# Minibinder design against a GrpB family protein from Mesotoga

Target sequence: MRGKPVIVEEYSTAWPRLFKEEAERISASLNELQKTIEHIGSTAVPGLQAKPVIDIMIGVSSLEQADSCVPSIERTGYLYSPEHEDSMPERRYFERSGSEIYYHVHMVVFGSKFWKEHIFFRNYLR

Starting binder: MKTVYVDIDDKGNVTIYDEDNNIIAYAPRMSESFLVDLPKAPTKKILEAYEKLVEKGLIEYKEEQ

In silico complex, binder last:
Amino acid sequence: MRGKPVIVEEYSTAWPRLFKEEAERISASLNELQKTIEHIGSTAVPGLQAKPVIDIMIGVSSLEQADSCVPSIERTGYLYSPEHEDSMPERRYFERSGSEIYYHVHMVVFGSKFWKEHIFFRNYLR
Amino acid sequence: MKTVYVDIDDKGNVTIYDEDNNIIAYAPRMSESFLVDLPKAPTKKILEAYEKLVEKGLIEYKEEQ
């Protein structure tokens, strides 16, 4: 068999609710920080088979602001993962295992290339 | 629930195989920002969307080197 195996599941109508609930938890930990939080990735596309991971994109004003958020995000139970920052210095990345599903957080500058491309991608698939 | 197989080379070329080892989708030069998301839904629809958005100038291919 070629390549890495990936198991995909049928779309779950619970995914939008799980995103919304988690986004509210994260937003509360960031208090009055000016931010925009979006559901991105495959689980943001109704009807699309996907590995059950909720991808959350948080748009902030600068990468310095993103760095300052690391302790707050970690206090909600996320693990900060800098593994890919050499190849993607424009993003801060976090992971958490929930009781029903996995969560990935992508913190980027609002309106940046990463932000725009992932919004375009999601909207095209919807 | 089904299993697909994902091969990604160092240039970001992606090939997706079904359980019978047939190629079901291909996309060249996917950028790192999309490669980290690809393992979550490596489907023909995803690769075709990527290609179409590159064609529209809304997403860029992986830079060479």

The structures and binding effects below are a prediction model's presumably reasonable guesses, and none was measured.

## The central loop and helix

Round 1 made the binder substitution E32→M. By the model's reckoning, the variant was a far weaker binder than the starting design, which remained the incumbent. This loop glutamate had only grazed target S87 and M88, so its contacts did not explain why the variant could not be placed reliably.

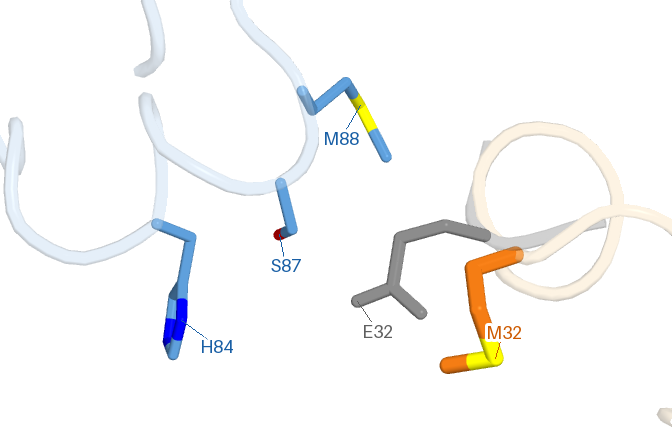
E32→M near target H84, S87 and M88, with the old side chain gray, the new one orange and target residues blue. Each close-up shows one of several predicted models, with close polar atoms joined by dashes; only those that persist from model to model count as bonds in the text.

Round 2 combined T3→D and L53→W, which were predicted to impair engagement severely. Loop residue T3 had rested against target P5, and helix residue L53 against target F121 and Y124. No dependable pose emerged. Either a charge beside the proline or a bulky indole against the aromatics could have been responsible.

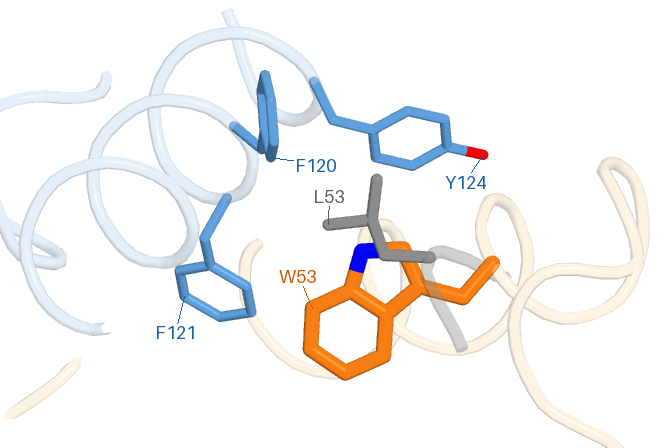
L53→W overlaid on the earlier pose, with target F120, F121 and Y124.

In round 3, with P42→I and L58→R, predicted recognition was far poorer than the incumbent's. These loop residues had made nonpolar contacts with target V6 and F120, respectively. The variant's placement was uncertain, perhaps because it lost proline's rigidity or put a charge at a hydrophobic contact.

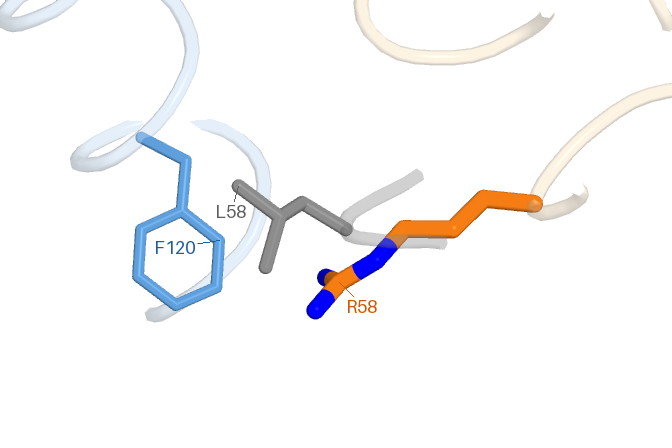
L58→R overlaid on the earlier pose, beside target F120.

Round 4 tried I46→V, which the model judged a stronger binder, making it the incumbent. The smaller helix residue still met target L48 and F121, and binder Y5 gained a contact with target G3. Valine may have fitted this hydrophobic patch more comfortably.

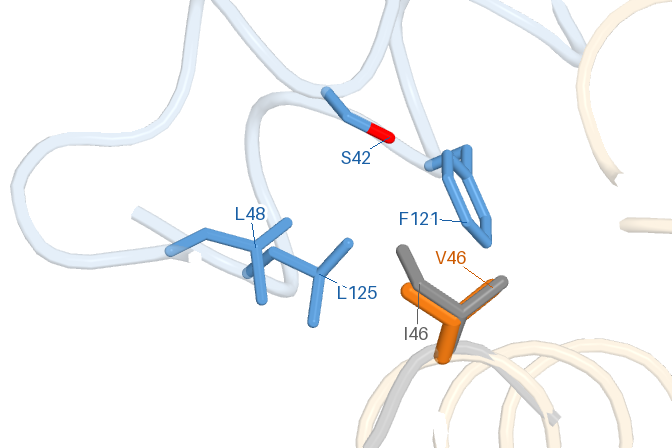
I46→V among target S42, L48, F121 and L125.

## The first strand and the interface rim

Round 5 brought K2→F, V36→N and L58→W, together expected to impair engagement. F2 kept the backbone hydrogen bond to target V8 and also reached target Q49, while W58 stayed against target F120. Loop residue V36 had leaned on target M88, which the polar asparagine scarcely reached, a plausible but unisolated cause.

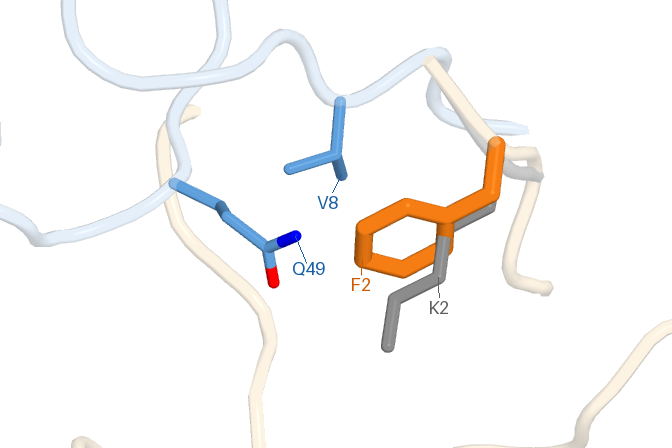
K2→F beside target V8 and Q49.

In round 6, with A41→R, I59→Y and E60→A, modelled recognition was much poorer, with no trustworthy pose. In the binder's loops, A41 had touched target A50, I59 had met target E117 and F121, and E60 had formed a salt bridge with target K113. Alanine could not supply that charge, and the larger residues may have crowded their sites.

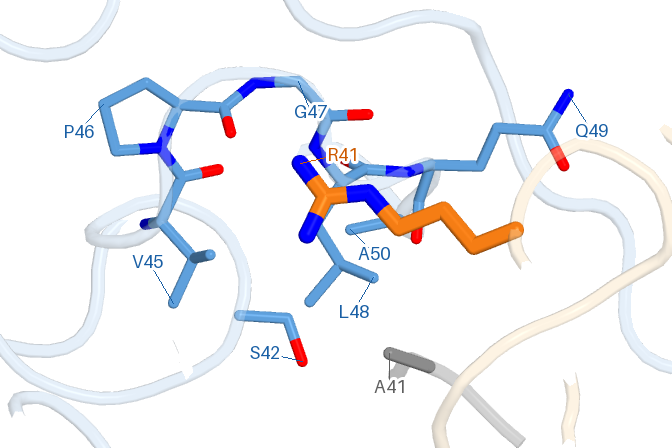
A41→R overlaid on the earlier pose, near target S42, V45, L48 and A50.

Round 7 paired V6→Q with K52→R, giving a far weaker binder by the model's estimate. On the strand, Q6 kept its backbone bond to target K4 and touched target V6. On the helix, R52 added target F120 to the existing Y124 contact. Binder K40, however, lost its packing against target D55 and H104, suggesting that local gains came at the central loop's expense.

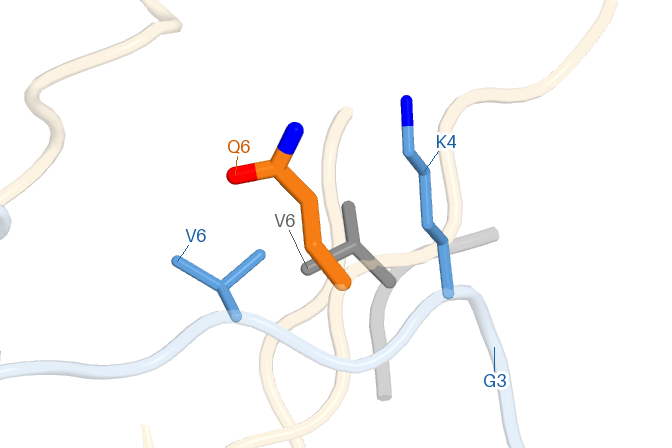
Binder V6→Q beside target G3, K4 and V6.

Round 8 introduced K2→I, Y17→D and K45→V, which were predicted to impair engagement greatly. K2 had bonded to the backbone of target V8, Y17 on the second strand had lain against target R2, and helix residue K45 had met target L125. Losing the aromatic ring may have mattered, but without a reliable pose the cause stayed open.

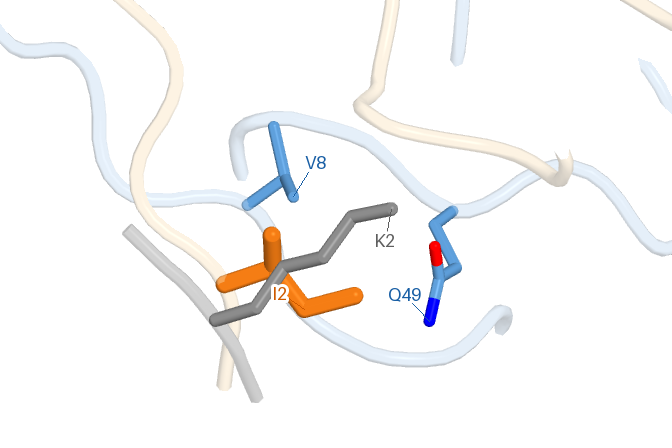
K2→I near target V8 and Q49.

In round 9, with V4→K and S31→K, computed recognition fell far below the incumbent's. Strand residue V4 had paired with the backbone of target V6, whereas loop residue S31 had no consistent partner. The model could not settle on a complex, and the old contacts did not single out either lysine.

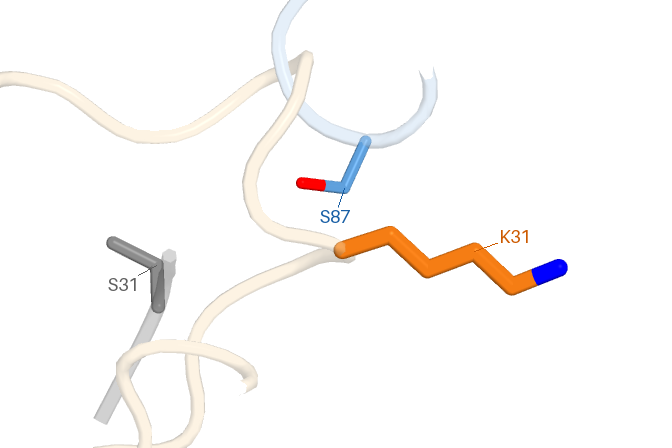
S31→K overlaid on the earlier pose, near target S87.

## The central loop and its neighbors

Round 10 combined V4→F, D7→S and K40→W. By the model's reckoning, this was a far stronger binder, and all three were carried forward. On the strand, F4 kept the backbone bond to target V6 and reached target V8, while S7, like D7, only brushed target G3.

The larger rearrangement was in the loop. K40 had formed a salt bridge with target D55 and hydrogen bonds with target K51 and H104. W40 instead lay among target G41, S42, V45, F121, R122 and L125 and hydrogen-bonded to H118, a setting suited to a broad nonpolar ring with one donor. Binder D37 escaped the like charge of target D55 and paired with target R91, while binder E32 and V36 gained contacts with target M88 and H84, respectively. Tryptophan was the likeliest contributor, although it was never tested alone.

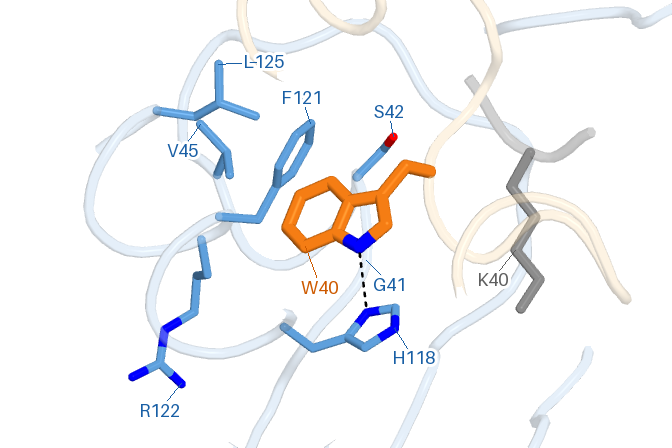
K40→W, with the old binder overlaid on the new pose, among target V45, H118, F121, R122 and L125.

Round 11 made P42→V and K52→H, which were expected to weaken engagement. H52 stayed against target Y124, but V42 lost proline's contact with target V6. Binder E32 and K45 also parted from target M88 and L48, respectively. Proline may have been holding the loop in shape.

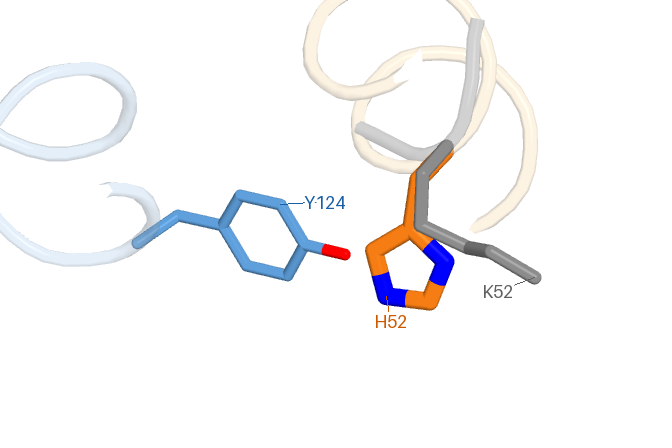
K52→H beside target Y124.

In round 12, with A41→D, Y50→F and E60→D, predicted recognition was far poorer and the pose unresolved. The backbone of A41 had bonded to target S42, helix residue Y50 had met target F121, and E60 had paired with target K113. A carboxylate beside W40, a missing hydroxyl or a shortened acidic side chain could each have contributed.

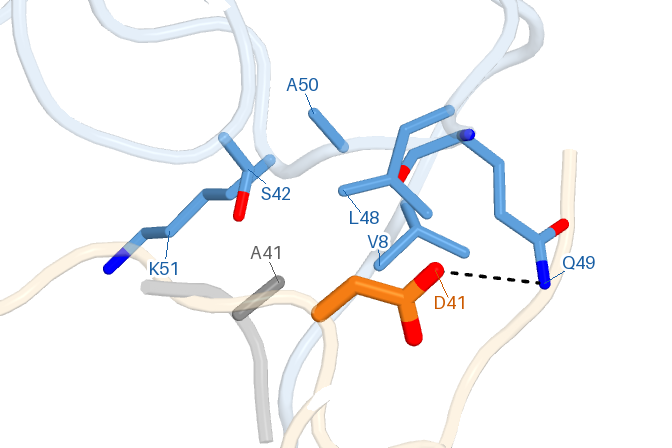
A41→D near target S42, L48, A50 and K51.

## The strand pairing and the tail

Round 13 tried F4→K and Y61→R. The model rated the variant a stronger binder, and it became the incumbent. Binder K4 kept the backbone bond to target V6 but gave up phenylalanine's contact with target V8. Tail position 61 had no lasting target contact before or after. Elsewhere, binder Y5 gained target K4 and W40 gained target I40, while binder K2 lost its bond to target V8. These shifts did not clearly explain the gain.

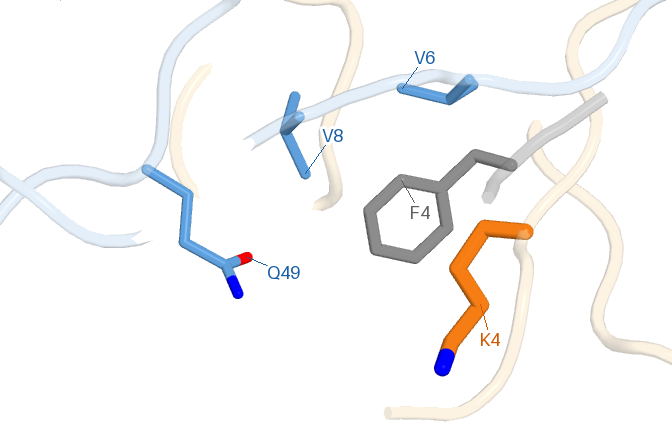
F4→K beside target V6, V8 and Q49.

Round 14 applied K4→V to the binder, which was predicted to leave engagement about the same, so the incumbent kept its lysine. Valine retained the backbone bond to target V6 and added side-chain contact there. Backbone pairing thus seemed to matter more than lysine itself. This also cast suspicion on S31→K in round 9, though the surrounding sequence had since changed.

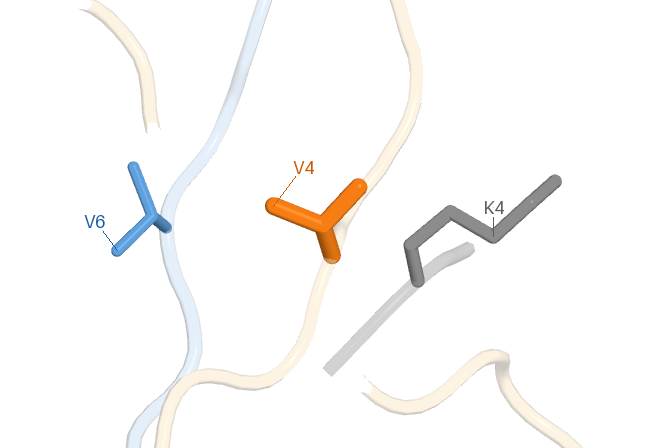
Binder K4→V beside target V6.

## The loops flanking the helix

In round 15, with D18→V and P39→L, modelled recognition was much poorer, and no convincing complex formed. Loop residue D18 had no regular target partner, but P39 had bonded to the backbone of target S42 and rested against target D55. Replacing it may have disturbed the loop presenting W40, although D18→V could also have affected the fold.

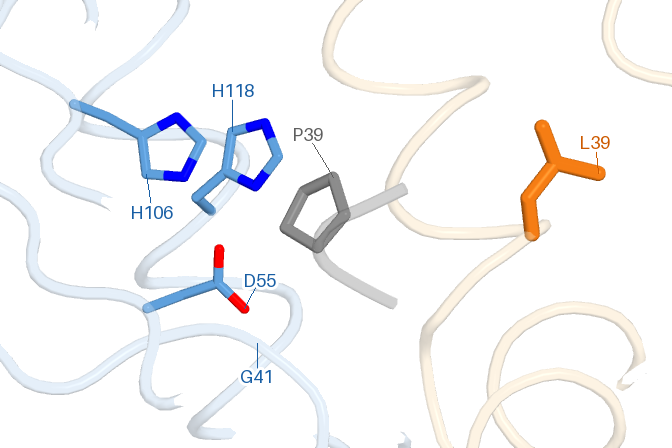
P39→L overlaid on the earlier pose, near target G41, D55, H106 and H118.

Round 16 tested P42→W alone, producing a far weaker binder in the model's view. The contact with target V6 disappeared, as did those of binder T3 with target P5 and binder Y5 with target G3 and K4. Together with the isoleucine and valine variants, this suggested that hydrophobicity could not replace proline's compact, rigid ring.

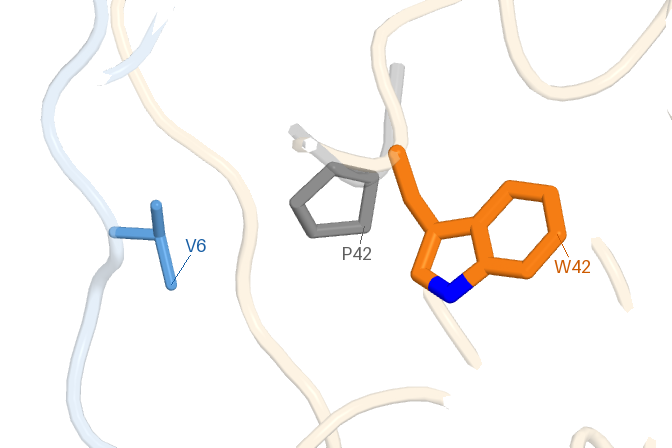
P42→W near target V6.

Round 17 made L38→M, which was expected to impair engagement sharply. Both side chains only skimmed target K51, so local contacts offered little explanation. Farther away, binder K4 lost its backbone bond to target V6, and binder T3 moved from target P5 to V8. The strand appeared to have slipped, and a new salt bridge between binder K2 and target E10 seemingly could not compensate.

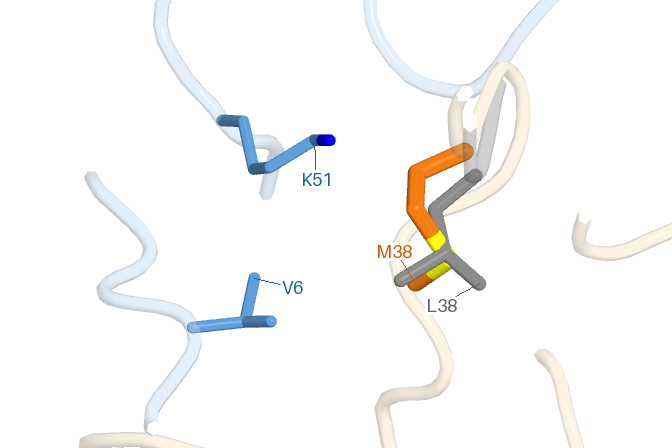
L38→M with target V6 and K51.

In round 18, with L58→V, predicted recognition roughly equalled that of the incumbent, which was retained. Valine met target F120 as leucine had, suggesting that a smaller aliphatic side chain sufficed in this loop.

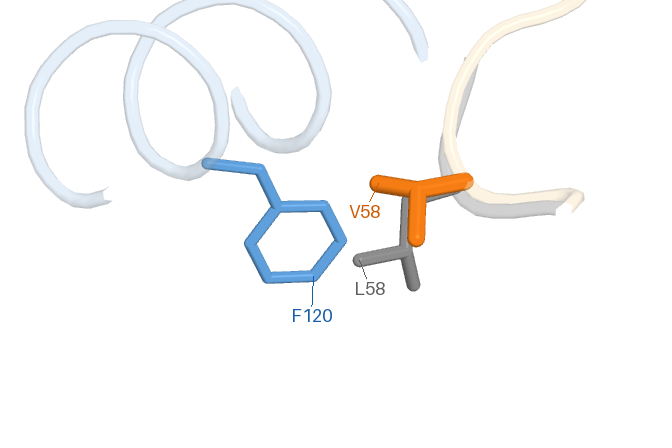
L58→V beside target F120.

## The whole interface

The best design came from round 13 and was predicted to bind far better than the start, with a confidently modelled interface. It carried V4→K, D7→S, K40→W, I46→V and Y61→R.

Final binder: MKTKYVSIDDKGNVTIYDEDNNIIAYAPRMSESFLVDLPWAPTKKVLEAYEKLVEKGLIERKEEQ

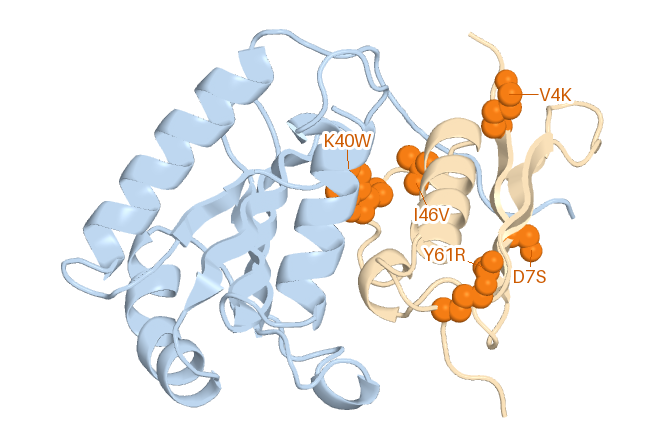
The final complex, with the target pale blue, the binder pale orange and side chains that differ from the start as orange spheres.

The predictions favored tryptophan at binder position 40, lodged between the target's I40–V45 segment and its H118–L125 helix, with prolines at 39 and 42 and leucine at 38. Around target F121, they favored nonpolar or aromatic binder residues: F34, V46, A49, Y50, L53 and I59. Leucine or valine served at 58. Acidic residues at binder 37 and 60 complemented target R91 and K113, while binder positions 4 and 6 supplied backbone pairing, with lysine or valine equally acceptable at 4.

The predictions disfavored methionine at binder 32 or 38 and tryptophan at 42, each tested alone. Charged residues at 41 also looked best avoided, although they appeared only alongside other substitutions.